Reading the interface between a minibinder and a CoA-binding protein

A phenylalanine ends the target's chain, and the starting design's first two helices gather around its ring. The target is a CoA-binding protein from a Candidatus Aminicenantes bacterium, and the binder is a helical miniprotein of 90 residues. All structures and binding effects here are computed predictions, not measurements.

Target sequence: MVTPEIREALEILKKARTLAVVGATPHQEKYGYKILEALQAAGYQVLPVNPKYDAIAGVTCFPSLQALPLKPEIVVTVVPPEVTARIVDECSQLGLPVIWMQPGSWSEEIVARARDYGLKVVHDLCLLFSLKNLNFPDPSF

Starting binder sequence: SEEYYREVYRLLRKYFGDQEDLIFKFMSVMFDLGDDEEFFEEFMRRFRELMDEWLRNGRRESKEEFARKLRKFMHEFMRRRFREQERRDR

Each mutant is built from, and compared with, the best design so far, initially the starting design. Substituted positions always belong to the binder.

1. Q: Y5 touches target F141, M27 touches target F129 and F141, and E86 touches target P80. Should I worry about combining Y to M at position 5, M to V at position 27 and E to V at position 86? A: Yes, binding is predicted to worsen. The new side chains keep those partners, but binder R6 and Y9 lose hydrogen bonds to the target's tail. No single substitution can be blamed.

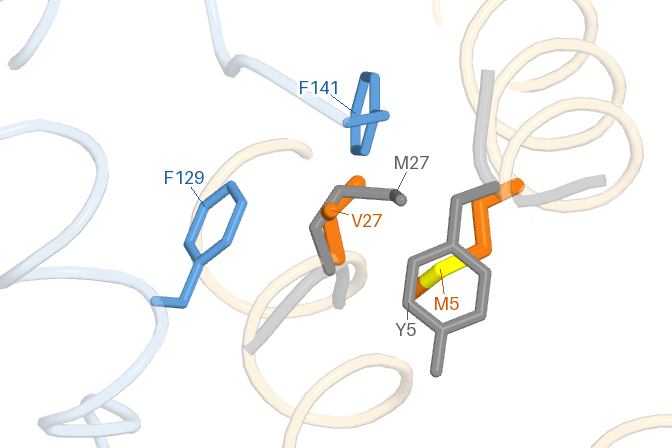
Positions 5 (Y to M) and 27 (M to V) near F129 and F141, with old side chains gray, new ones orange and target residues blue. Each close-up shows one of several predicted models, with close polar atoms joined by dashes; the text goes by what most predictions agree on, which may be fewer bonds.

2. Q: V29 and M78 rest on target P103, and R79 on target P81 and G104. Is affinity likely to rise or fall with V to W at position 29, M to S at position 78 and R to I at position 79? A: It is predicted to fall sharply. W29 adds target W106 and D124, but I79 loses P81, and binder E2 and R6 leave target F141. The bulky tryptophan may shift the binder, though it is not tested alone.

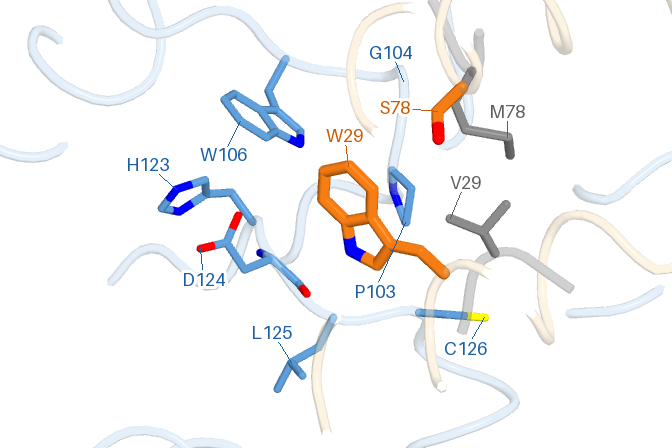
Positions 29 (V to W) and 78 (M to S) near target P103, W106 and D124.

3. Q: F31, in helix 2, lies against target C126, L128, F129, K132 and F141. What is the expected outcome of F to M at position 31? A: Binding is likely much impaired. Methionine keeps these neighbors, but binder S28 loses its hydrogen bond to target C126. A flat ring probably fills this largely hydrophobic patch better.

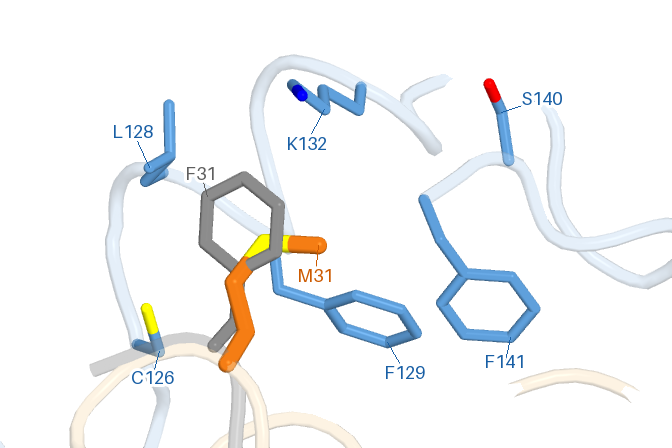
F to M at position 31, beside target L128, F129 and F141.

4. Q: M78, in helix 4, sits on target P103. Is M to R at position 78 an improvement or a regression? A: A large predicted regression. Arginine still reaches P103, but its charge probably suits the nonpolar proline ring poorly.

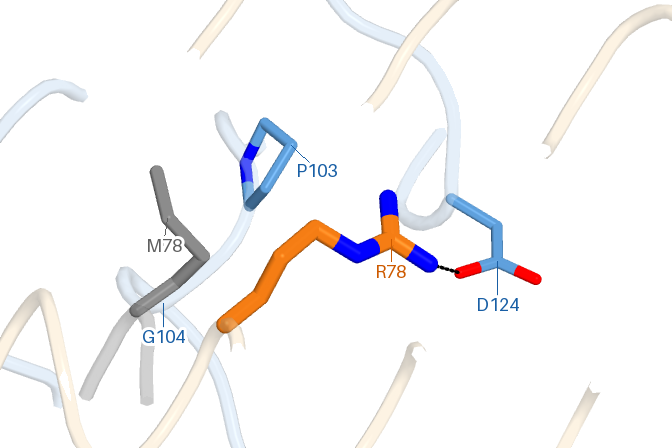
M to R at position 78, near target P103 and G104.

5. Q: F24, in helix 2, nestles among target I6, L125, F129, S130 and F136. Could F to Y at position 24 cost the binder some grip? A: Yes, the modelled grip loosens. Tyrosine hydrogen-bonds to S130 and reaches target V2, but loses F136. The pocket seems to accommodate a hydroxyl poorly.

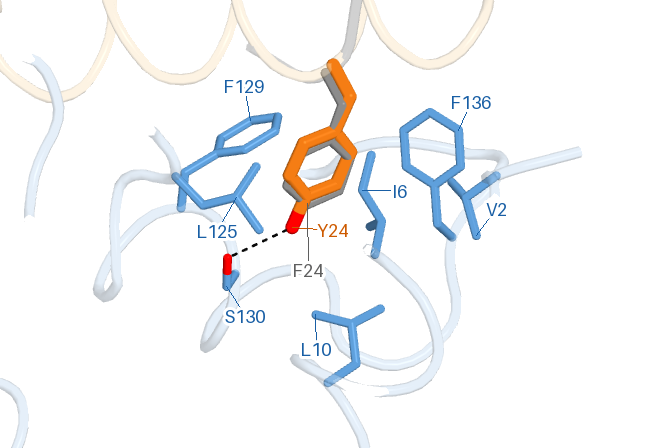
F to Y at position 24, among target I6, L125, F129 and S130.

6. Q: F82, in helix 4, covers target V78, V79, P80, G104 and S105. Should I worry that F to S at position 82 might harm binding? A: Yes, weaker binding is predicted. Serine touches only G104, and its backbone hydrogen bond there apparently cannot replace the lost nonpolar packing.

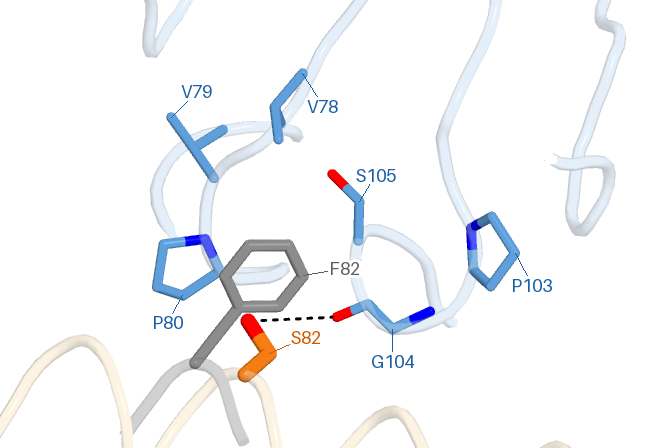
F to S at position 82, near target V79, P80 and G104.

7. Q: With F82 spanning those same target loops, is F to M at position 82 likely to gain or lose affinity? A: Likely neither; predicted affinity holds. Methionine keeps all the ring's partners, suggesting that hydrophobic bulk matters here more than aromaticity. F82 stays.

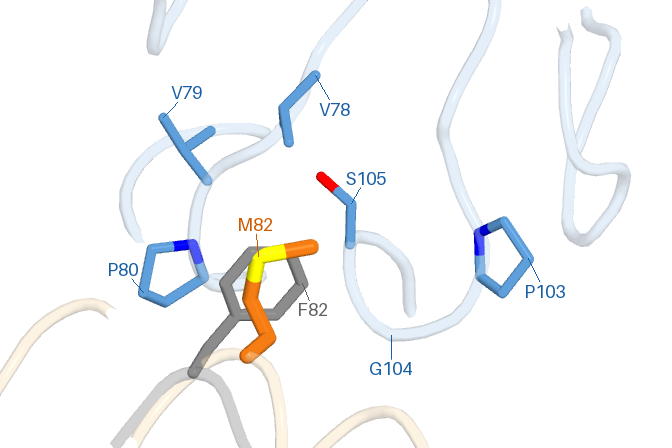
F to M at position 82, near target V78, V79 and P80.

8. Q: F24 fills the target pocket lined by I6, L125 and F129. What should we expect from F to S at position 24? A: Predicted binding is severely impaired. The mutant cannot be placed reliably on the target, so its contacts are unknown. A small polar residue presumably leaves the pocket empty.

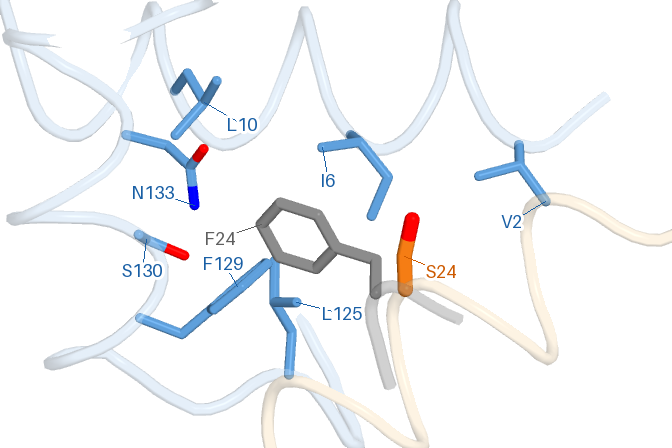
F to S at position 24, with target I6, L125 and F129.

9. Q: R6, in helix 1, leans on target F141 and hydrogen-bonds to the backbone of target P139. Is R to L at position 6 a step forward or back? A: A step back in predicted binding. Leucine keeps F141 but loses the hydrogen bond. A long, positively charged side chain may better suit the target's chain end.

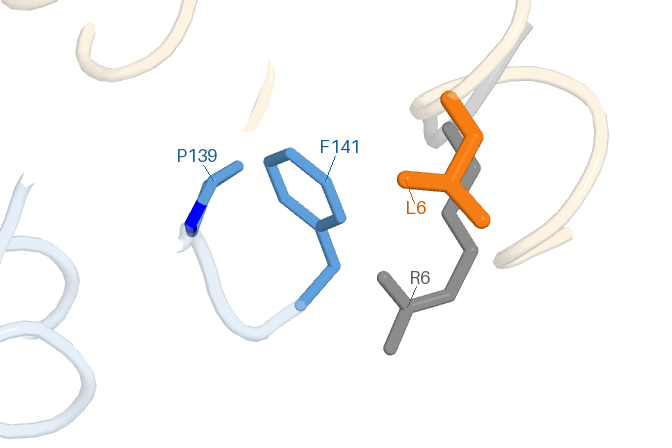
R to L at position 6, beside target P139 and F141.

10. Q: E86, in helix 4, touches target P80. Could E to Y at position 86 weaken the binder's hold? A: No, the hold is predicted to tighten. Tyrosine covers P80 and adds target V83, while binder D89 gains a hydrogen bond to target K52. A ring probably suits this nonpolar surface better than a carboxylate. Y86 is carried forward.

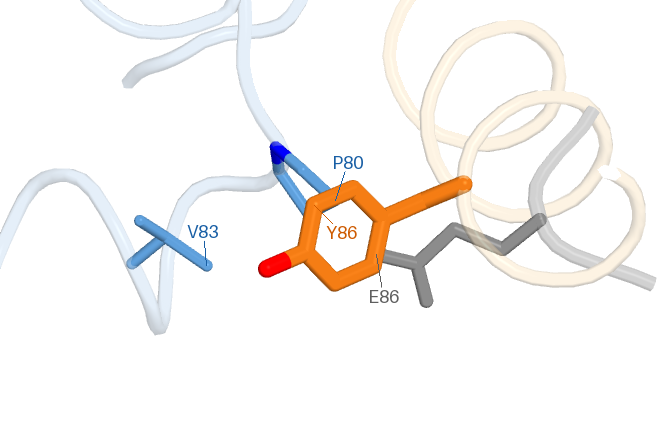
E to Y at position 86, beside target P80 and V83.

11. Q: Y9 now rests on target P139 and F141, H75 touches target W106, and R90 grazes target K52. Should I worry about Y to R at position 9, H to R at position 75 and R to K at position 90? A: Yes, binding is predicted to worsen greatly. R75 forms a salt bridge with target E108 and the K90 backbone bonds to K52, but R9 finds no stable partner and neighboring helix 1 contacts disappear. Losing the tyrosine is a plausible but unproven cause.

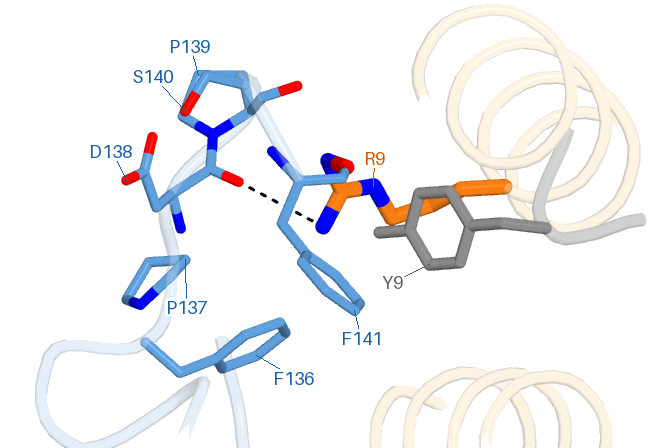
Y to R at position 9, near target P137, P139 and F141.

12. Q: M27, in helix 2, contacts target F129 and F141. Is M to V at position 27, on its own, likely to gain or lose affinity? A: Likely to lose a great deal. Valine touches both rings, but binder R6 and S28 lose hydrogen bonds to the target. A short, branched side chain probably fits here less well than flexible methionine.

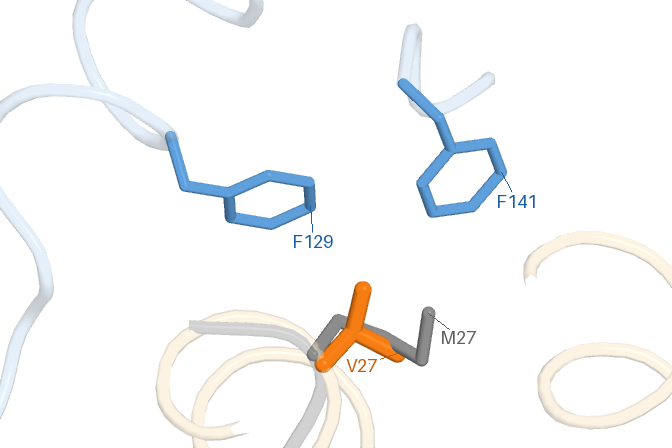
M to V at position 27, beside target F129 and F141.

13. Q: R6 holds target P139 and F141, M27 meets target F129 and F141, and M78 covers target P103. What is expected from R to F at position 6, M to F at position 27 and M to G at position 78? A: Binding is likely far poorer. F27 keeps both partners, but F6 makes no lasting contact and G78 only brushes the target. Any of these substitutions could contribute.

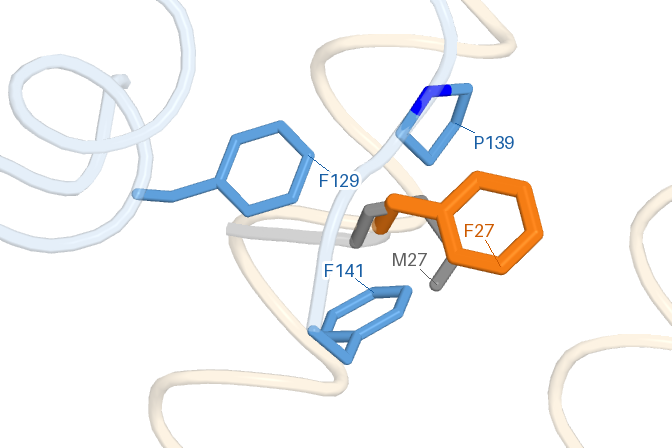
M to F at position 27, near target F129, P139 and F141.

14. Q: R6 bonds to target P139 and lies against target F141. Is R to K at position 6 an improvement or a regression? A: Neither; it is predicted to perform on par. Like leucine, lysine keeps F141 and loses the hydrogen bond, so charge or length may matter more than that bond. R6 stays.

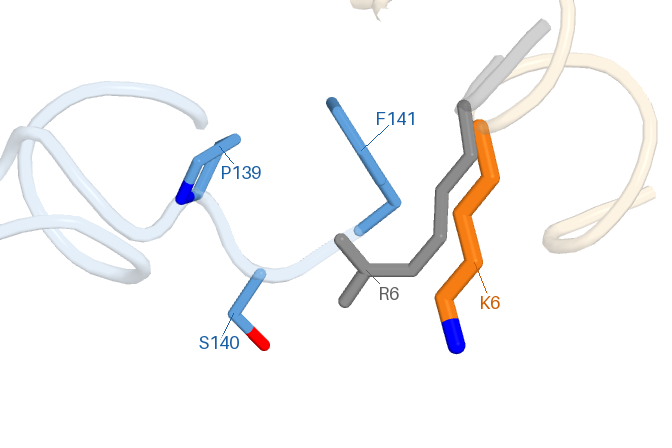
R to K at position 6, beside target P139 and F141.

15. Q: With Y86 present, F82 touches target V78, V79, P80, Q102, G104 and S105. Could F to M at position 82 now cost some grip? A: No, the computed grip tightens. Methionine keeps V78, V79, P80 and G104, and the backbone of binder Q85 bonds to target K30. This substitution was neutral earlier, so its flexibility may help beside the bulky Y86. M82 is kept.

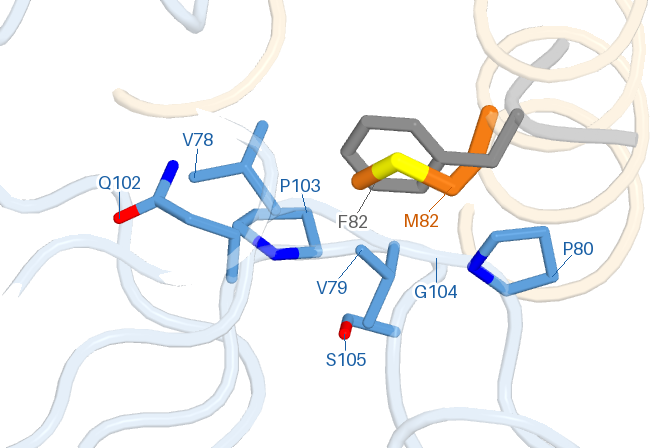
F to M at position 82, near target V78, V79, P80 and G104.

16. Q: D21 touches target T3, K25 target L125, and R79 target G104. Should I worry about D to L at position 21, K to R at position 25 and R to Q at position 79? A: No, they are predicted to enhance binding. On the target, L21 packs against E5 and I6, R25 bonds to H123 and forms a salt bridge with D124, and Q79 reaches P81 and bonds to the W106 backbone. Each may help, but their effects cannot be separated. All three are kept.

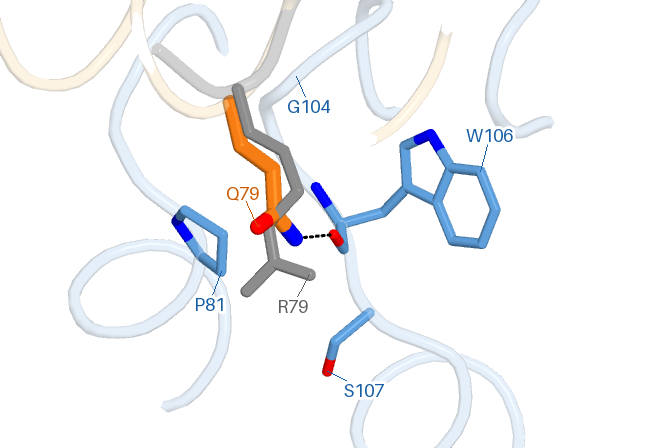
R to Q at position 79, near target P81, G104 and W106.

17. Q: F31 now touches target L128, F129, K132 and F141. Is F to Y at position 31 likely to gain or lose affinity? A: Likely neither; predicted affinity holds. Tyrosine loses F141 but keeps the rest, consistent with a preference for a ring here. F31 stays.

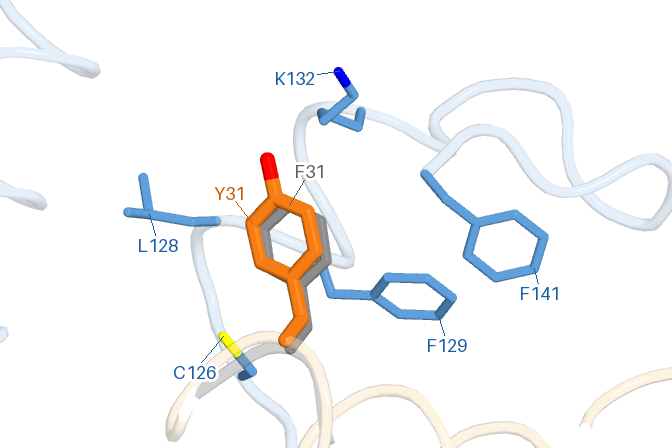
F to Y at position 31, beside target L128, F129 and K132.

The best design overall is mutant 16, carrying L21, R25, Q79, M82 and Y86. It is predicted to bind far better than the starting design, with a confidently modelled interface.

Final binder sequence: SEEYYREVYRLLRKYFGDQELLIFRFMSVMFDLGDDEEFFEEFMRRFRELMDEWLRNGRRESKEEFARKLRKFMHEFMQRRMREQYRRDR

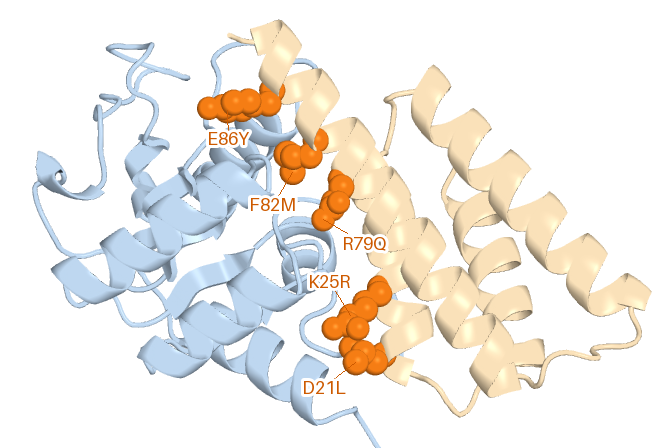
The final complex, with the target pale blue, the binder pale orange and side chains that differ from the start as orange spheres.

The predictions favor a hydrophobic center on binder helix 2, around target F129: phenylalanine at position 24, methionine at 27 and an aromatic ring at 31. On helix 1, they favor arginine or lysine at 6 beside target F141, and probably tyrosine at 9. On helix 4, they favor methionine at 78 on target P103, a large nonpolar residue at 82 and tyrosine at 86 over target P80 and V83, with methionine preferred at 82 once Y86 is present. L21, R25 and Q79 are supported only as a group.

The predictions argue against serine at 24 or 82, tyrosine at 24, valine at 27, methionine at 31, leucine at 6 and arginine at 78. On this target, a new hydrogen bond seems a poor trade for lost hydrophobic packing.